The starting design is a 63-residue minibinder that lays its second helix, and the loop that follows, against a GIY-YIG domain-containing protein from Bacteroidaceae.

Target sequence: MDILKKPVKMNHILSDFLSDTCNSLENLRRNNVYKEFYYHIKCENLEDFLSKDITQSVQYQNLLQDLMQIKGPVLYWYEITSSHSNNDIIRALKEYKQKRQRVTPVIYKNYNRRTNILYVGKCKENFWGRVMQHLGYYKTPTTQGLQLFHWAKELRLEVRLNALEFASDMKDIMPVIELFFAKQLQPLVGRHT

Starting binder sequence: MTKKERKKFYKKKYKELKDLLDNGDFTGSKLLARYKAKAIADDAKYRIKHPDEFPFNEAEFAI

Co-folded model of the target and the binder:
Amino acid sequence: MDILKKPVKMNHILSDFLSDTCNSLENLRRNNVYKEFYYHIKCENLEDFLSKDITQSVQYQNLLQDLMQIKGPVLYWYEITSSHSNNDIIRALKEYKQKRQRVTPVIYKNYNRRTNILYVGKCKENFWGRVMQHLGYYKTPTTQGLQLFHWAKELRLEVRLNALEFASDMKDIMPVIELFFAKQLQPLVGRHT
Amino acid sequence: MTKKERKKFYKKKYKELKDLLDNGDFTGSKLLARYKAKAIADDAKYRIKHPDEFPFNEAEFAI
């Protein structure tokens, strides 16, 4: 008569998610387990990533060694530290975008003209590689990257890379953290919806 | 450069880099070079199927 297995109820899946997420947030709150990092970048000093093996560069070896110590998930943002107006920065990036060489962050018509934050991002792992992409060392055909060498070197832009490293149990929560920080920081470029 | 010539370049570059990645020694200090070679190979593979999406620039495919 009644041989039916009850179907898996979606509320059990939701309850497990809520429990795991609450535990991760409580661990962060109770233990204050994040690390802060920052790096000052003068884009005029970026090397030619198209013609040089940067693994032979003393400048990048030290940076790369420091970045490789960051193992966990990261929230990061680039702060504009030079005196350029946001209009000048946008003009330079738009000129590079017209060349269609690499995928760079979205520029909205209504971009924030007053922010000192260039870009907000997150990285679940291998933050060092994501930074190398932002600097312009490599690209992928579908993932946005700042590509600073390719347009910001000539502009002589200066930025500070700020990063928060979280514990590994925060990995799946990072998109929510990124969205919150992007809304608060109002970055000049990039899509955060 | 014609669309046909671009596709031929991308196919050749992909094959060269695929062989390098399969047979090369990328241990230790060469890890970043491996990531660059992989990224260029993936880009070439993508452009075989989308030859008009990006303008041709041979320098973008140098190791």
């Amino acid at each position: 008569m009644d041989i039916l297995k009850k179907p898996v109820k979606m509320n059990h899946i939701l309850s497990d998610f809520l429990s795991d997420t609450c535990n991760s947030l409580e661990n962060l709150r109770r233990n204050n387990v994040y690390k802060e990092f920052y790096y000052h970048i003068k884009c005029e000093n970026l090397e030619d990533f198209l013609s040089k093996d940067i693994t032979q560069s003393v400048q990048y070896q030290n940076l790369l060694q420091d970045l490789m110590q960051i193992k966990g998930p990261v929230l990061y943002w680039y702060e504009i530290t030079s005196s350029h107006s946001n209009n000048d920065i946008i003009r330079a990036l738009k000129e590079y975008k017209q060349k269609r060489q690499r995928v760079t962050p979205v520029i909205y018509k209504n971009y924030n003209r007053r922010t000192n934050i260039l870009y907000v991002g997150k990285c679940k792992e291998n933050f060092w590689g994501r930074v190398m992409q932002h600097l312009g060392y490599y690209k992928t055909p579908t993932t946005q990257g700042l590509q600073l060498f390719h347009w910001a070197k000539e502009l002589r832009l200066e930025v500070r890379l700020n990063a928060l490293e979280f514990a590994s149990d925060m990995k799946d929560i990072m998109p929510v953290i990124e969205l919150f920080f992007a809304k608060q920081l109002q970055p000049l470029v990039g899509r955060h919806t | 450069m014609t669309k046909k010539e671009r596709k031929k370049f991308y196919k050749k570059k992909y094959k060269e880099l695929k062989d390098l990645l399969d047979n090369g020694d990328f241990t230790g200090s060469k890890l970043l070079a491996r990531y660059k070679a992989k990224a260029i190979a993936d880009d070439a593979k993508y452009r075989i199927k989308h030859p008009d999406e990006f303008p041709f620039n041979e320098a973008e495919f140098a190791i």

All structures and outcomes here are computed predictions, not measurements.

Along the binder's helix, L31, L32 and Y35 gather around target W128, while K36 and A39 lie against target Y137 and Y138. Further on, binder D43 pairs with target K139, and binder Y46 rests on target P141 and T142. The binder's loop then follows the target segment from R100 to V103. This design is the current lead until another scores above it.

Q: What happens in the opening round, when the binder's loop takes both P55A and E60L?

A: Predicted affinity is lower. P55 rested against target R100, and E60 formed salt bridges with target R102 and K139, which leucine cannot make. The variant has no reliable pose, and the effects of the two edits cannot be separated.

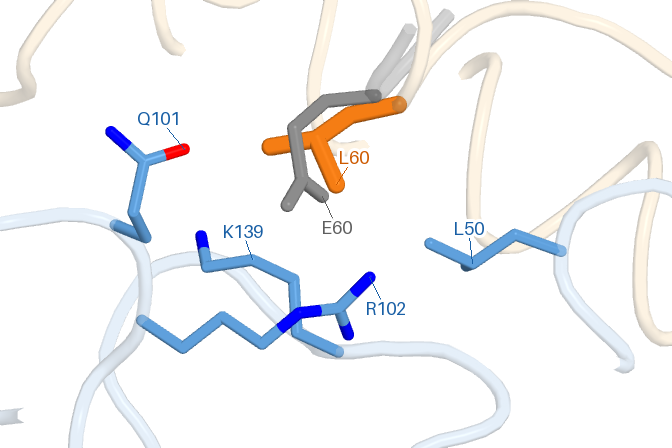
E60L is shown near target Q101, R102 and K139, with the old side chain gray, the new one orange and target residues blue. Only one of the repeated predictions is pictured each time, with dashes for its possible hydrogen bonds; only those that persist from model to model count as bonds in the text.

Q: How does A39F in the second helix fare alongside E60D in the loop?

A: The pair scores below the current lead. A bulky ring replaces the methyl group that touched target Y138, while aspartate keeps the charge of E60 but has less reach toward target R102 and K139. Either could matter, and the new contacts are uncertain.

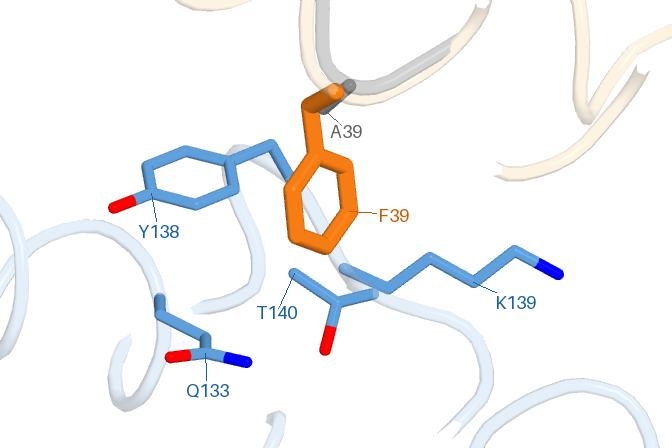
A39F is laid onto the earlier pose beside target Y138, K139 and T140.

Q: Suppose the second helix takes Y46P. What follows?

A: This is predicted to weaken binding greatly, and no dependable pose emerges. Proline removes the ring that covered target P141 and T142. It also lacks the backbone amide hydrogen a helix uses, so both packing and shape may suffer.

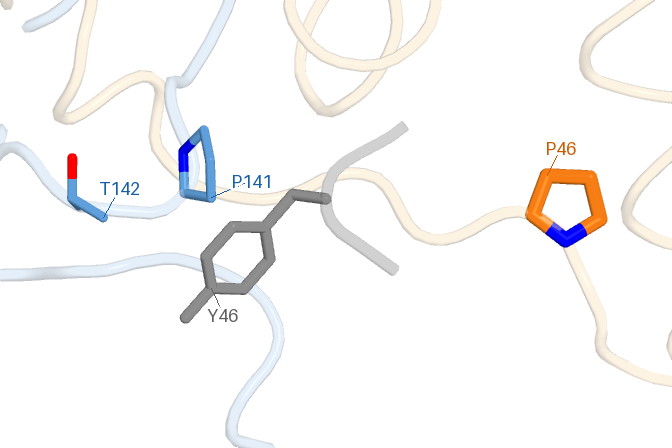
Y46P is overlaid on the earlier pose next to target P141 and T142.

Q: What does E60Y do by itself in the loop?

A: It is computed to be unfavorable. Tyrosine can form hydrogen bonds but brings no negative charge to target R102 and K139. Lost salt bridges are a likely cause, though the variant's placement is unresolved.

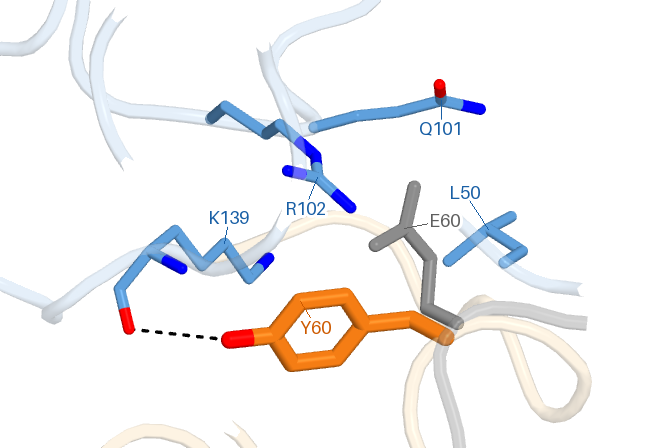
E60Y appears with target Q101, R102 and K139.

Q: And A39F, this time alone?

A: The variant is expected to be a weaker binder, so this edit carries a cost even without E60D. There is no trustworthy pose to inspect, but a rigid ring may fit poorly where alanine sat against target Y138.

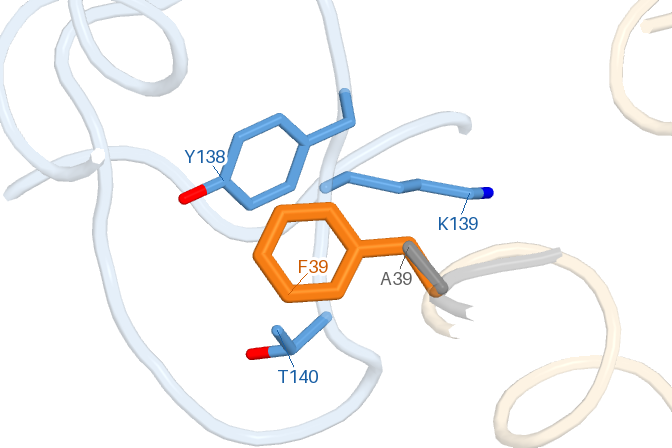
A39F is superimposed on the earlier pose near target Y138, K139 and T140.

Q: This round puts Y35V and D43V into the second helix. Where does that leave the design?

A: It scores far below the current lead, with no clear docking arrangement. Y35 lay against target W128, and D43 made a salt bridge with target K139. Valine offers neither a ring nor a charge and is a modest helix former, though the blame cannot be divided between the edits.

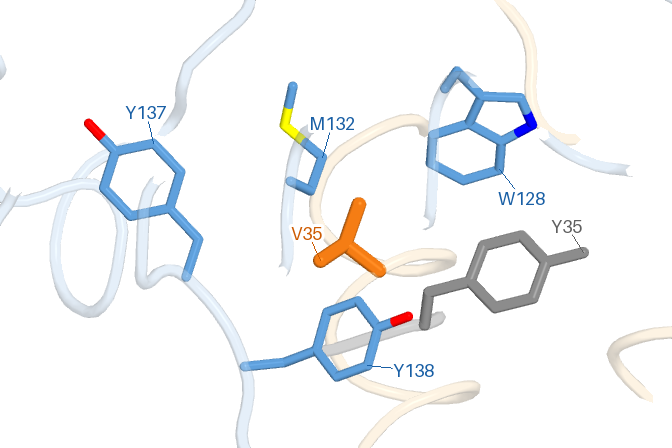
Y35V is shown among target W128, M132, Y137 and Y138.

Q: What about K36M, in the same helix?

A: Predicted affinity is lower. Lysine leaned on target Y137 and donated a hydrogen bond to the backbone of target F49. Methionine is similarly long but has no amino group, which may explain the loss; its own contacts cannot be assigned.

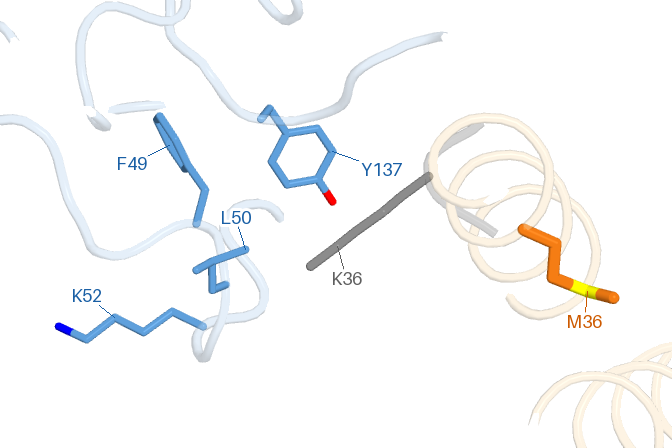
K36M is placed on the earlier pose near target F49, L50 and Y137.

Q: How does the helix respond to the charge reversal D43K?

A: The edit is computed to be strongly unfavorable. The acid that paired with target K139 becomes a positive charge, in a region where binder R47 already sits close to that lysine. Repulsion is a reasonable inference, although no firm pose confirms it.

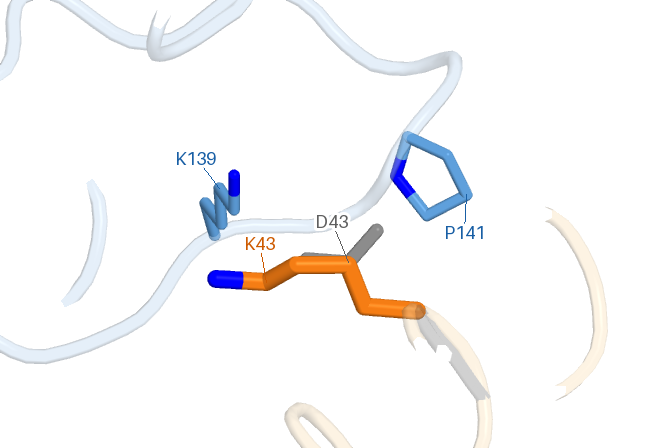
D43K is laid onto the earlier pose beside target K139 and P141.

Q: What comes of combining L32I in the helix with P55T in the loop?

A: Together they are predicted to strengthen binding, and both carry forward into the current lead. Like leucine, I32 touches target T55, W128 and Y137, but it exchanges target I54 and M132 for L64 and M68, still a hydrophobic setting.

Where proline simply rested on target R100, the binder's new T55 hydrogen-bonds to the backbone of target K99 and pairs backbone to backbone with R100. Threonine has both a hydroxyl and an amide hydrogen that proline lacks. Elsewhere, binder Y35 reaches target Y138, binder K36 bonds to the backbone of target L50, and binder D52 gains a backbone hydrogen bond to target R100. Either edit, or both, could account for the gain.

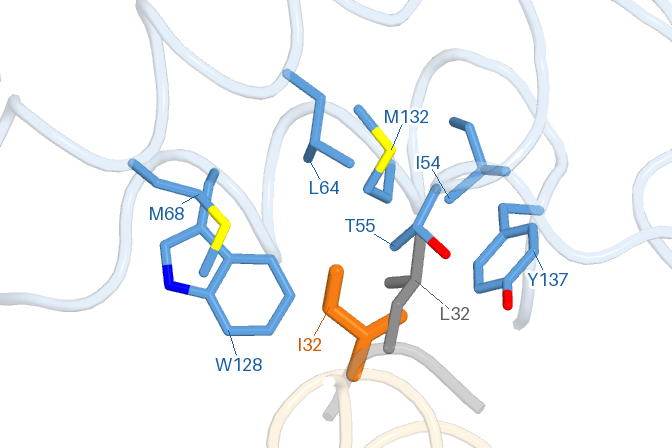
L32I is shown with target I54, T55, L64, M68, W128, M132 and Y137.

Q: Building on that design, what does F54D do in the loop?

A: Predicted affinity is much lower. The ring nestled among target Q101, R102, V103 and P141, whereas aspartate finds no lasting partner. Binder I32 regains target I54, but hydrogen bonds from binder K36, D52 and T55 to target L50, R100 and K99, respectively, disappear. Despite the nearby arginines, this spot seems to need nonpolar bulk.

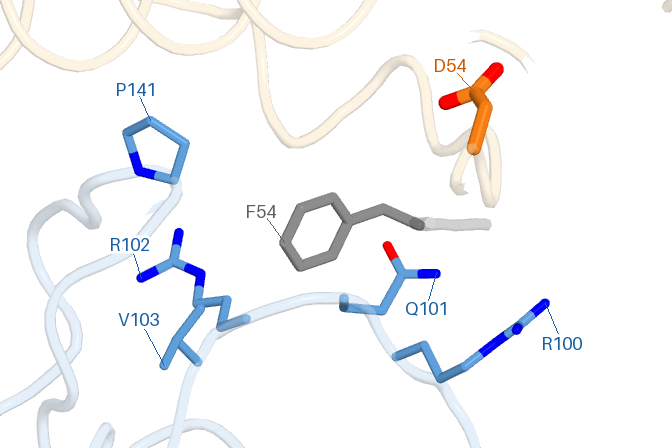
F54D appears beside target R100, Q101, R102, V103 and P141.

Q: Back in the second helix, how does A39K fare?

A: It scores above the current lead and is kept. Lysine preserves the contact with target Y138 and extends to T140, while binder D43 gains packing against target P141. Binder K36 loses its bond to target L50, and binder F54 its contact with target Q101. A slender, flexible chain may find room here that phenylalanine could not.

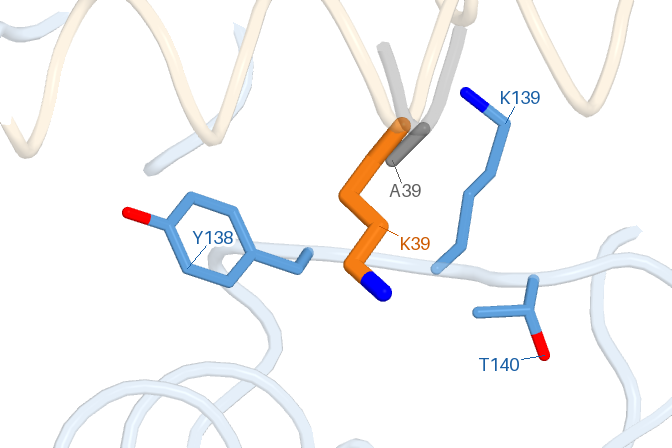
A39K is shown with target Y138, K139 and T140.

Q: Does L17A, over in the first helix, make a difference?

A: Yes, it is computed to be favorable, and it joins the current lead. Neither leucine nor alanine holds a contact with the target here, so direct interactions do not explain the result. Elsewhere, binder Y35 gains a hydrogen bond to target N126 and leaves target G129, binder E60 settles against target R102, and binder R47 approaches the like-charged target K139. The binder may be seated a little differently.

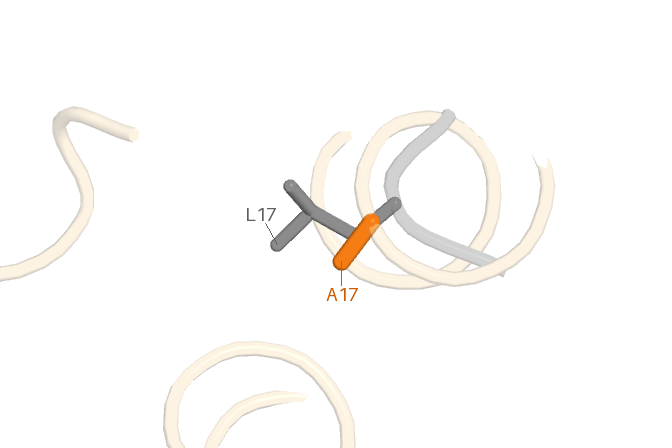
L17A is shown with no target residue close enough to draw.

Q: What happens with Y35K in the second helix?

A: The result is expected to be a much weaker binder. Tyrosine hydrogen-bonded to target N126 and lay against N126, W128 and Y138. Lysine's placement is uncertain, but like valine earlier, it lacks the flat ring and hydroxyl that appear to suit this aromatic patch.

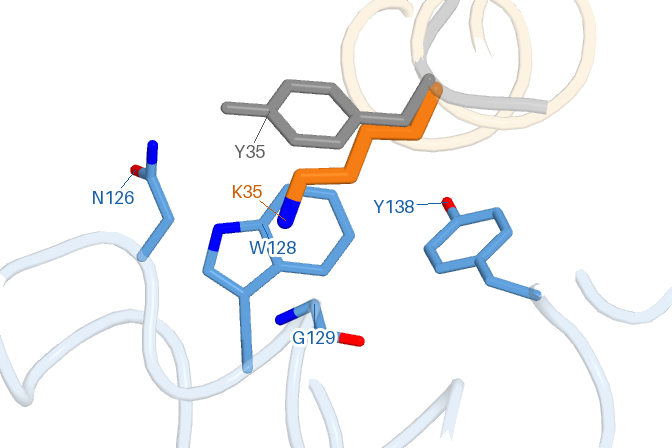
Y35K is overlaid on the earlier pose among target N126, W128, G129 and Y138.

Q: How do K36I in the helix and E60F in the loop work out together?

A: They score far below the current lead and yield no convincing pose. K36 lay along target Y137 and Y138, while E60 made a salt bridge with target R102 and a backbone hydrogen bond to target K139. Both charged side chains become hydrophobic, and this round cannot say which change costs more.

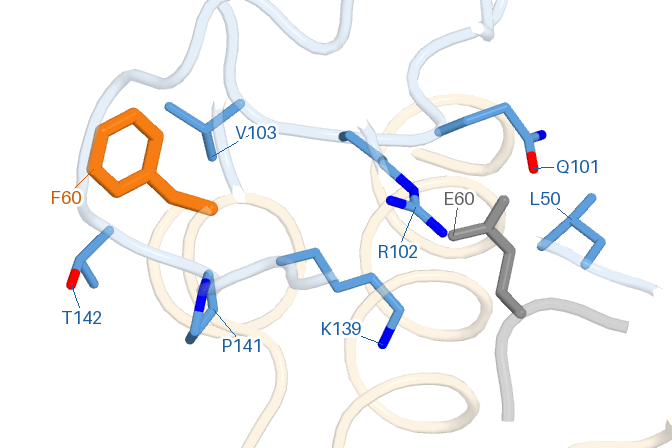
E60F is superimposed on the earlier pose near target Q101, R102, K139 and P141.

Q: What if the loop takes F54L?

A: This is predicted to weaken binding sharply. Leucine still touches target V103 and P141 but trades R102 for R100. Binder Y35 loses its hydrogen bond to target N126, as does binder R47 to the backbone of target Q101. Taken with F54D, this suggests the site needs the ring's size and shape as well as its hydrophobicity.

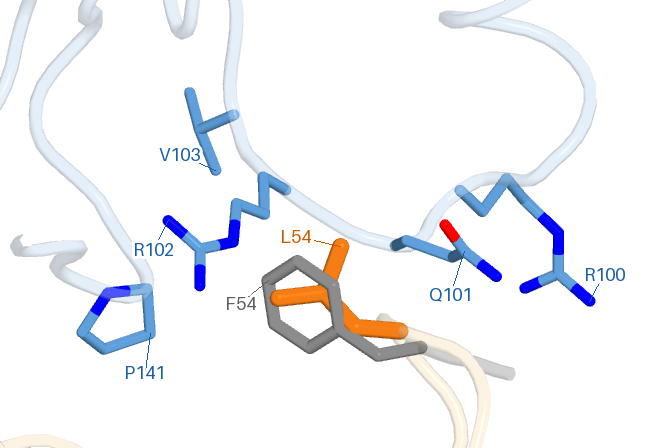
F54L appears with target R100, R102, V103 and P141.

Q: And what of E60M, further along the loop?

A: Predicted affinity is far lower. Methionine has roughly the reach of glutamate but cannot form its salt bridge with target R102. The pose is unsettled, so missing charge remains an inference, and the shorter aspartate was never tried alone.

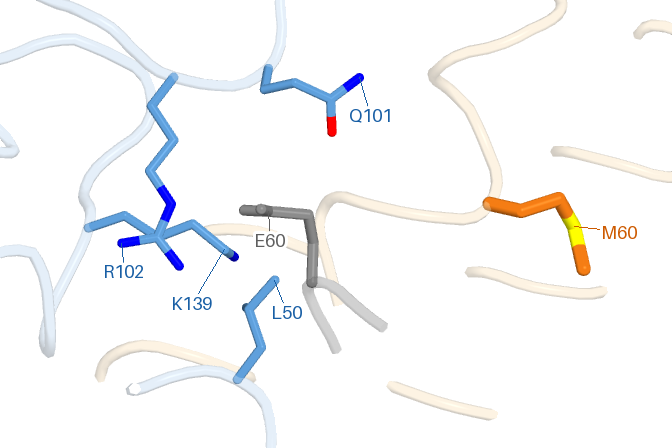
E60M is laid onto the earlier pose beside target Q101, R102 and K139.

The best design overall carries L17A, L32I, A39K and P55T. It scores far above the start, and its interface is predicted with confidence.

Final binder sequence: MTKKERKKFYKKKYKEAKDLLDNGDFTGSKLIARYKAKKIADDAKYRIKHPDEFTFNEAEFAI

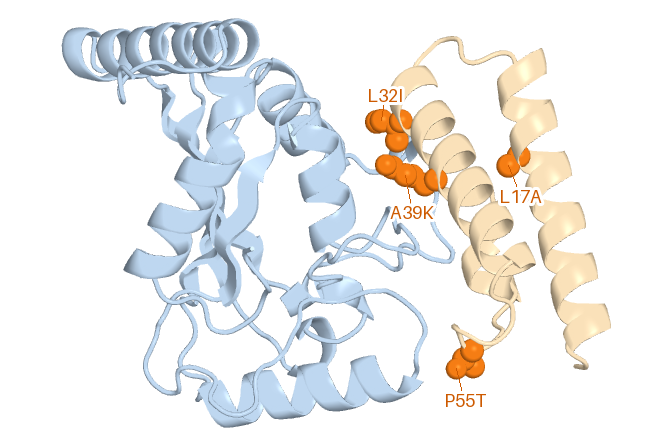
The whole final complex shows the target in pale blue and the binder in pale orange, with side chains that differ from the start as orange spheres.

Against this target, the predictions favor an intact helix with an aliphatic side chain at binder position 32, facing target I54, T55, L64 and M68. They favor tyrosine at 35 for target N126, W128 and Y138, and at 46 for target P141 and T142. Flexible lysines at 36 and 39 suit the surface around target Y138, and an acid at 43 complements target K139.

In the binder's loop, they favor phenylalanine at 54 against target V103 and P141, and glutamate at 60 beside target R102. Threonine at 55 bonds to the target backbone, although its support comes only in combination with I32. Away from the interface, alanine is preferred to leucine at 17. The changes to avoid, by these predictions, are removing the rings at 35 or 54, proline at 46, a bulky ring at 39, a positive charge at 43, and hydrophobic replacements at 36 or 60.